Researcher: The target is a bacterial HIT family hydrolase: MTYVEDTDREDEACPFCITIDQENSLPGLVVHTGNTSYVSLNLYPYNNGHLLVLPFRHVSDLVELTQEEASEMMAFLVEARTVLEKALVPDGYNIGTNLGSAAGAGIPGHVHFHVVPRWNGDTNFMPVTGDVKVLPETLAQTRERITTAWKNL

The starting binder is a 94-residue minibinder: GLEEAAKKLLKAIGDAEIWLALSYVAYSAYYEGETAEEIADAIYEQAEKQGLSEEQMEYVEDFVDELAEEYEEDPEEALKEVRDFAIKNGLHNQ

Where do they meet?

Modeller: The binder's second helix lies across the target's Pro15, Leu43, Tyr44 and Ile107, reaching Leu139 and Ala140. Its fifth helix also meets Tyr44, and its tail hydrogen-bonds to the target's Asn42, Gly104, Gly106 and His112. All structures and binding outcomes here are computed, not measured. Each mutant is compared with the template, the best design so far.

Researcher: What about histidine in place of both Ile18 and Glu32?

Modeller: Ile18 has no steady partner, and Glu32 only grazes the target's Pro27 and Gly28. The pair is predicted to diminish binding sharply. No reliable pose emerges, and such sparse contacts don't explain why.

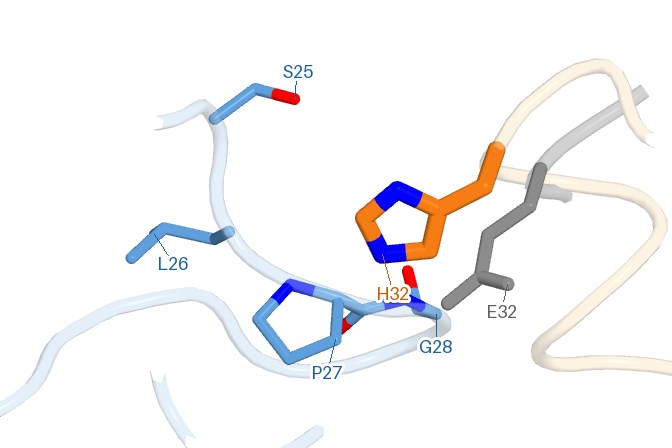
Histidine in place of Glu32 near the target's Pro27 and Gly28, with the old side chain gray, the new one orange and target residues blue. In every panel, a dashed line is a polar contact in that particular model; the text goes by what most predictions agree on, which may be fewer bonds.

Researcher: And lysine in place of Ile18, isoleucine in place of Ala21 and glutamate in place of Gln94?

Modeller: Ile18 makes no lasting contact, Ala21 rests on the target's Pro15, and Gln94 hydrogen-bonds to its Asn42, Gly106 and His112. This mutant is predicted to diminish binding. Its pose is uncertain, though isoleucine might crowd Pro15, and glutamate lacks glutamine's side-chain hydrogen-bond donor.

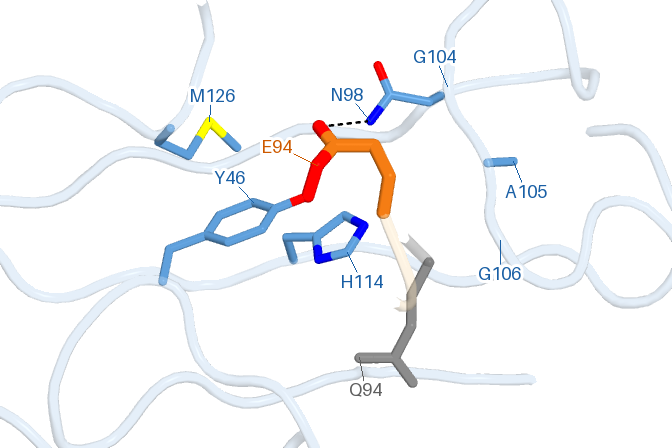
Glutamate in place of Gln94, with the target's Gly104, Ala105 and Gly106.

Researcher: Suppose we put aspartate in place of both Ser23 and Glu32?

Modeller: Ser23 packs against and hydrogen-bonds to the target's Tyr44, while Glu32 skims Pro27 and Gly28. Together the edits are predicted to boost binding, and both enter the template. Asp23 keeps the Tyr44 contacts and adds Leu43, while Asp32 has no steady partner. The binder's Arg83 gains a hydrogen bond to Leu43's backbone as Tyr24 loses one. A carboxylate may suit the tyrosine hydroxyl, but neither edit is isolated.

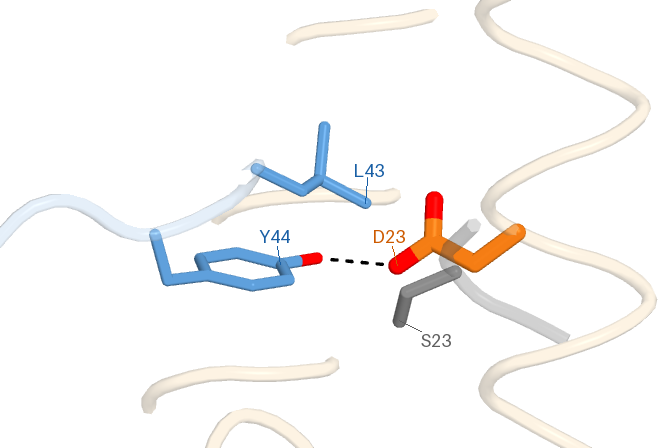
Aspartate in place of Ser23, beside the target's Leu43 and Tyr44.

Researcher: How about aspartate in place of Leu52 and lysine in place of Arg83?

Modeller: The binder's Leu52 has no regular target contact; Arg83 has that Leu43 bond and leans on the target's Tyr44. The prediction is that binding diminishes greatly. Without a trustworthy pose, I can only suggest that a charge at 52 unsettles the binder's own loop.

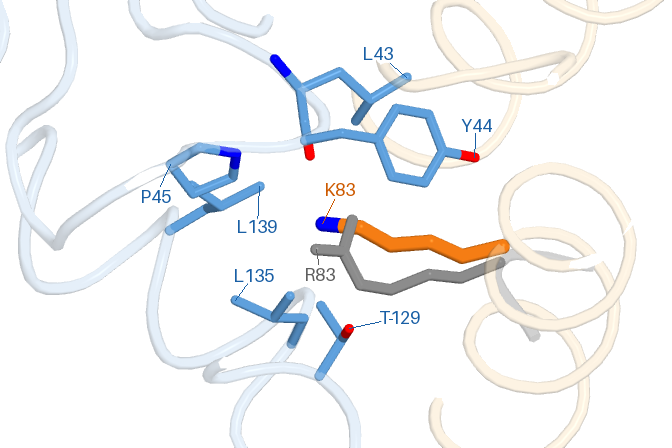
Lysine in place of Arg83, overlaid on the template's pose near the target's Leu43 and Tyr44.

Researcher: What of alanine in place of Leu20, aspartate in place of Glu76 and glutamine in place of Ala86?

Modeller: Leu20 covers the target's Pro15 and Ile107, Glu76 sits near its like-charged Glu137, and Ala86 touches Tyr44. These edits are predicted to diminish binding severely. No dependable pose results. Alanine may leave a hydrophobic patch uncovered, or glutamine may crowd Tyr44.

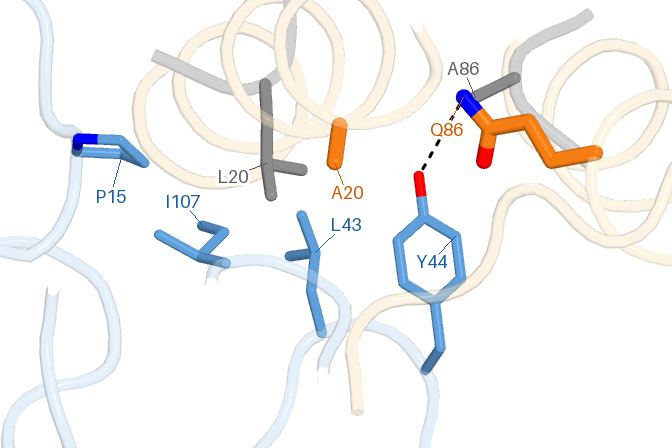
Alanine in place of Leu20 and glutamine in place of Ala86, with the target's Pro15, Tyr44 and Ile107.

Researcher: Take aspartate in place of Glu17, isoleucine in place of Leu52 and tyrosine in place of Lys80.

Modeller: Glu17 lies against the target's Ile107, Lys80 brushes its Leu135, and the binder's Leu52 has no steady partner. Binding is predicted to diminish steeply. The placement is unreliable, and the old contacts offer no clear explanation.

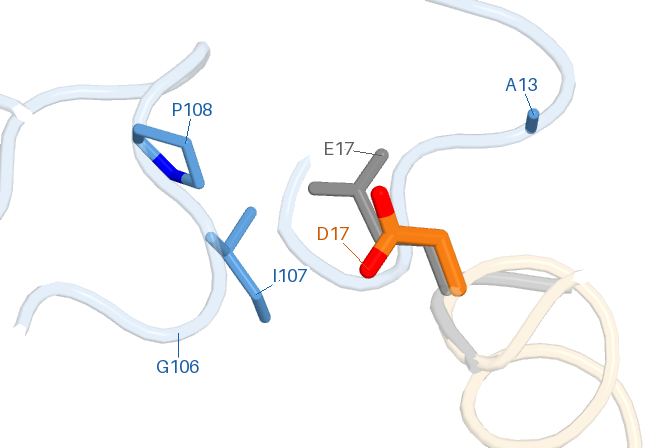
Aspartate in place of Glu17, overlaid on the template's pose near the target's Ile107.

Researcher: And tryptophan in place of Glu77 with phenylalanine in place of Arg83?

Modeller: Glu77 has no consistent contact, while Arg83 engages the target's Leu43 and Tyr44. The combination is predicted to diminish binding heavily. Again there is no credible pose; either large ring might hinder the fifth helix's fit.

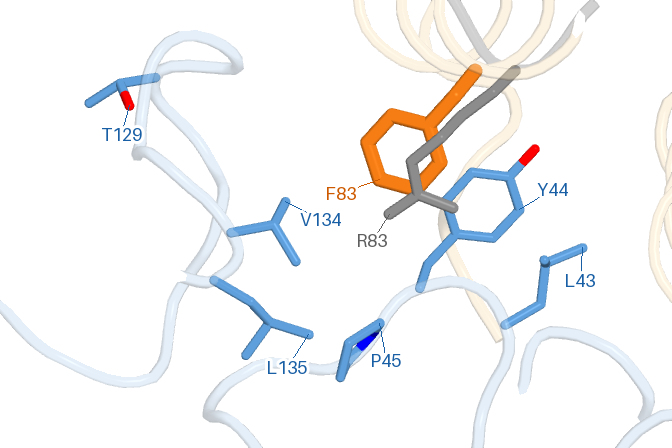
Phenylalanine in place of Arg83, with the target's Leu43, Tyr44 and Val134.

Researcher: What happens with serine in place of Ala21, phenylalanine in place of Tyr27 and glycine in place of Arg83?

Modeller: Ala21 touches the target's Pro15, Tyr27 its Leu43 and Pro136, and Arg83 its Leu43 and Tyr44. This set is predicted to boost binding, and the template takes all three. Ser21 stays on Pro15, Phe27 meets Leu43 and Val134, and Gly83 only skims Tyr44 and Val134. The binder's Ile87 gains Val132, and its Tyr31 bonds to Pro136's backbone. Removing a hydroxyl and a long charged chain may let nonpolar surfaces settle together. Credit can't be divided, but arginine is evidently dispensable here.

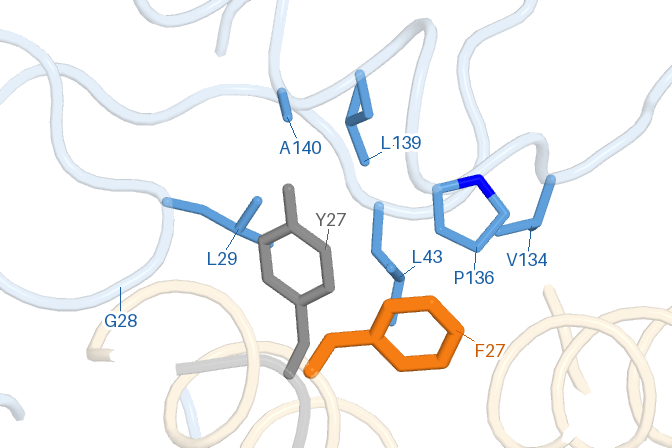
Phenylalanine in place of Tyr27, among the target's Leu43, Val134, Pro136 and Leu139.

Researcher: What about phenylalanine in place of His92, alone?

Modeller: His92 sits against the target's Tyr44 and Val132. This one edit is predicted to diminish binding markedly. Phe92 keeps Tyr44 but loses Val132, and the binder's Asn93 loses its hydrogen bond to the target's Gly104. Histidine's smaller, polar ring may help position the tail.

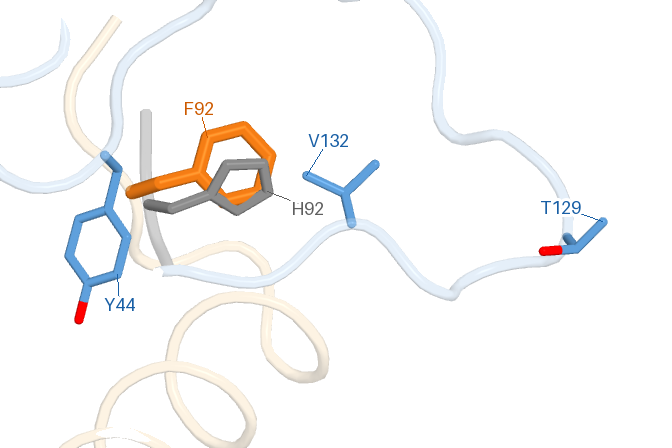
Phenylalanine in place of His92, with the target's Tyr44 and Val132.

Researcher: And valine in place of Tyr31?

Modeller: Tyr31 spans the target's Gly28, Leu29, Leu139 and Ala140, and hydrogen-bonds to Pro136's backbone. Valine is predicted to boost binding and joins the template. It touches only Gly28 and Ala140, but the binder's Phe27 and Leu79 now pack against Pro136. A compact hydrophobic group probably lets its neighbours close in.

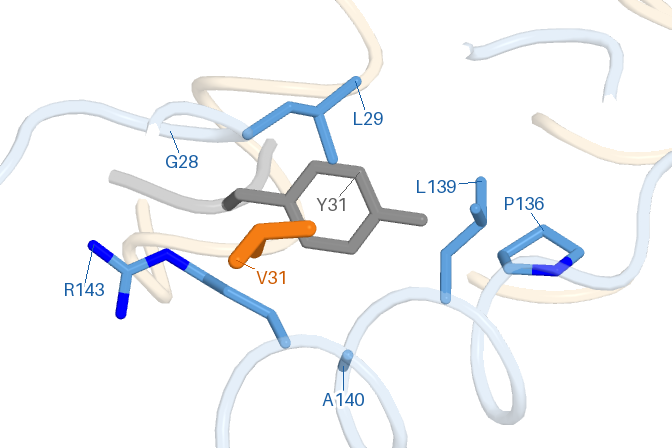
Valine in place of Tyr31, near the target's Gly28, Pro136 and Ala140.

Researcher: Consider proline in place of Lys80 and lysine in place of Ile87.

Modeller: Lys80 rests on the target's Pro136, and Ile87 on its Tyr44 and Lys133. Predicted binding diminishes substantially. Pro80 retains Pro136; Lys87 keeps Tyr44 and bonds to Val132's backbone, but leaves Lys133. Proline may distort the helix, and lysine brings like charge toward Lys133.

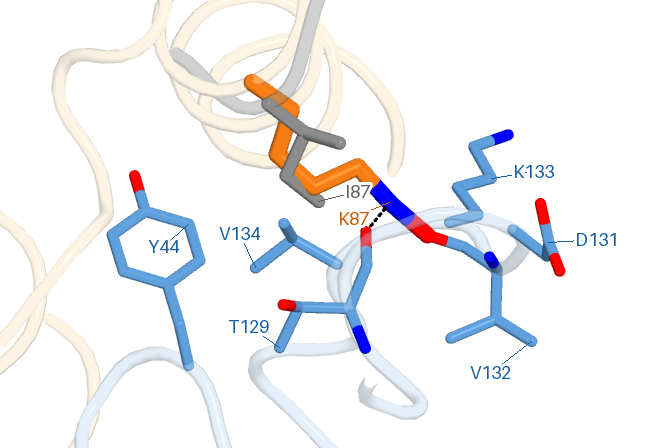
Lysine in place of Ile87, with the target's Tyr44, Val132 and Lys133.

Researcher: How does methionine fare in place of both Ile18 and Gln50?

Modeller: Ile18 still lacks a steady partner, and Gln50 touches the target's Ala13. The two are predicted to boost binding, so both are carried forward. Each methionine packs against Ala13. Flexible nonpolar chains plausibly cover its methyl group well, though their separate contributions are unknown.

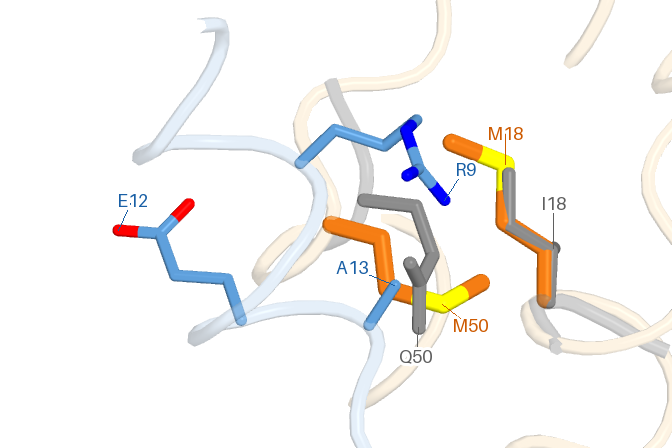
Methionine in place of Ile18 and Gln50, near the target's Glu12 and Ala13.

Researcher: What about tyrosine in place of Glu17 and phenylalanine in place of Ile87?

Modeller: Glu17 contacts the target's Pro15 and Ile107; Ile87 contacts its Tyr44, Val132 and Lys133. This mutant is predicted to diminish binding considerably. Tyr17 trades Pro15 for Glu10, and Phe87 shifts to Asp131 and Val132, leaving Tyr44. The binder's Tyr24 and Asn93 lose hydrogen bonds to the target's backbone, suggesting that the added bulk displaces the binder.

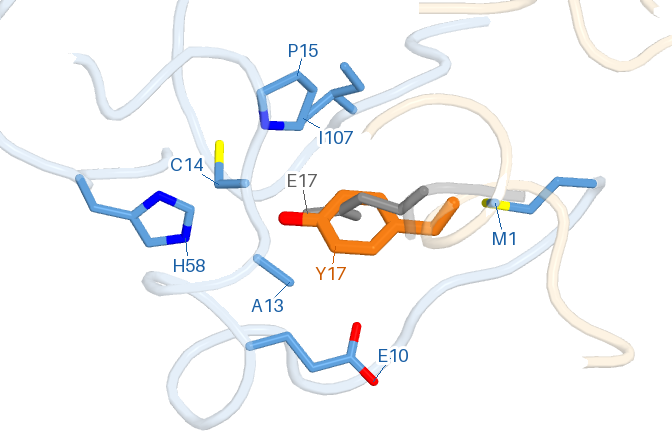
Tyrosine in place of Glu17, with the target's Glu10, Pro15 and Ile107.

Researcher: And glutamine in place of Asp32 with valine in place of His92?

Modeller: Asp32 now hydrogen-bonds to the backbone of the target's Gly28, and His92 rests on Tyr44. The edits are predicted to diminish binding strongly. Gln32 bonds to the target's Leu26 backbone and touches Pro27 and Gly28, while Val92 keeps Tyr44. The binder's Leu20, however, loses Pro15, Tyr44 and Ile107, so local gains seem to cost central packing.

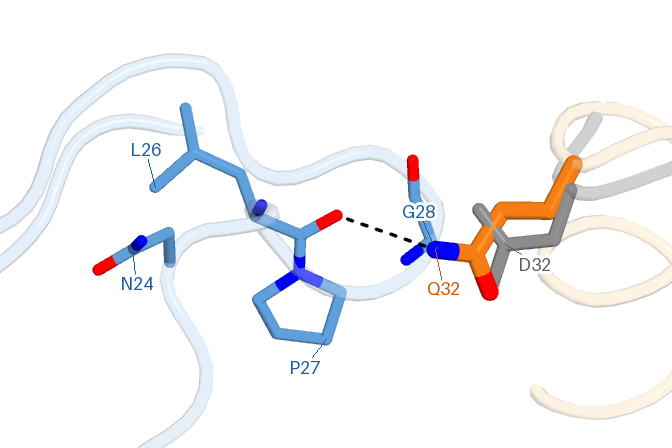
Glutamine in place of Asp32, beside the target's Leu26, Pro27 and Gly28.

Researcher: What about asparagine in place of Leu20 and phenylalanine in place of His92?

Modeller: Leu20 bridges the target's Pro15, Tyr44 and Ile107, and His92 touches Tyr44. Binding is predicted to diminish by a wide margin. Phe92 retains Tyr44, but Asn20 scarcely reaches Pro15, and the binder's Tyr24 loses Phe16 and Leu43. A polar amide probably suits this hydrophobic patch poorly, although Phe92 was already unfavourable alone.

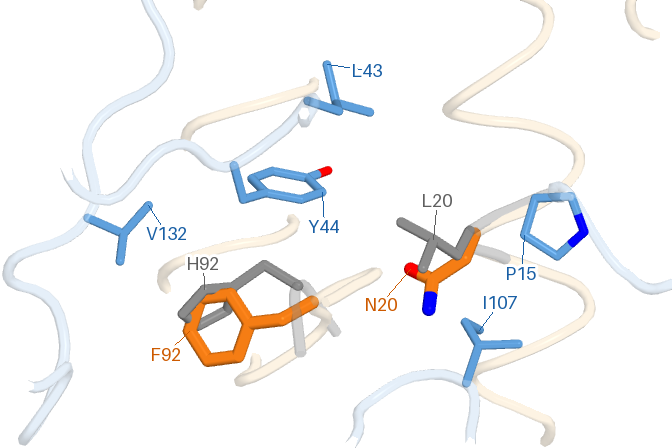
Asparagine in place of Leu20 and phenylalanine in place of His92, with the target's Pro15, Tyr44 and Ile107.

Researcher: Which design comes out best overall?

Modeller: The template carrying Met18, Ser21, Asp23, Phe27, Val31, Asp32, Met50 and Gly83. It has a confidently modelled interface and is predicted to bind far better than the start.

Its sequence is: GLEEAAKKLLKAIGDAEMWLSLDYVAFSAYVDGETAEEIADAIYEQAEKMGLSEEQMEYVEDFVDELAEEYEEDPEEALKEVGDFAIKNGLHNQ

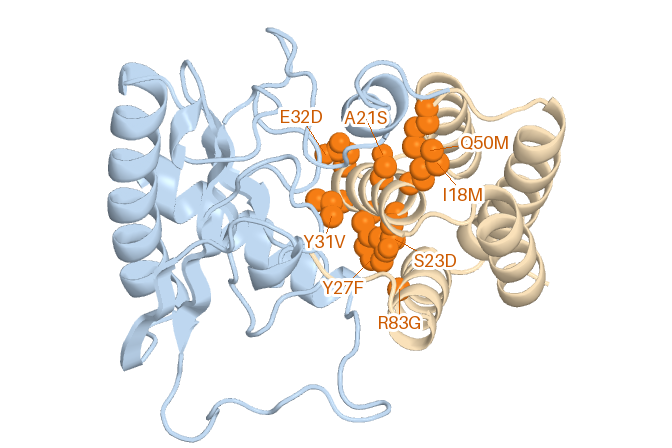
The final complex, target pale blue and binder pale orange, with side chains that differ from the start as orange spheres.

Researcher: So what does this target want from a binder?

Modeller: The predictions favor a largely hydrophobic helix face: Leu20 over the target's Pro15, Tyr44 and Ile107, Tyr24 against its Phe16 and Leu43, Phe27 between Leu43 and Pro136, and compact Val31 by Gly28 and Ala140. Around these, they favor methionines by the target's Ala13, small residues at binder positions 21, 83 and 86, and Ile87 against Tyr44. Polar anchoring comes from Asp23 bonding to Tyr44, Asp32 to Gly28, and the tail's Asn93 and Gln94, with histidine kept at 92.

They disfavor phenylalanine at 92 and, less certainly because those edits come in groups, small or polar residues at 20, proline at 80, and large rings at 17, 83 or 87. New contacts appear not to pay when they disturb the packing of Leu20 and Tyr24 or the tail's hydrogen bonds.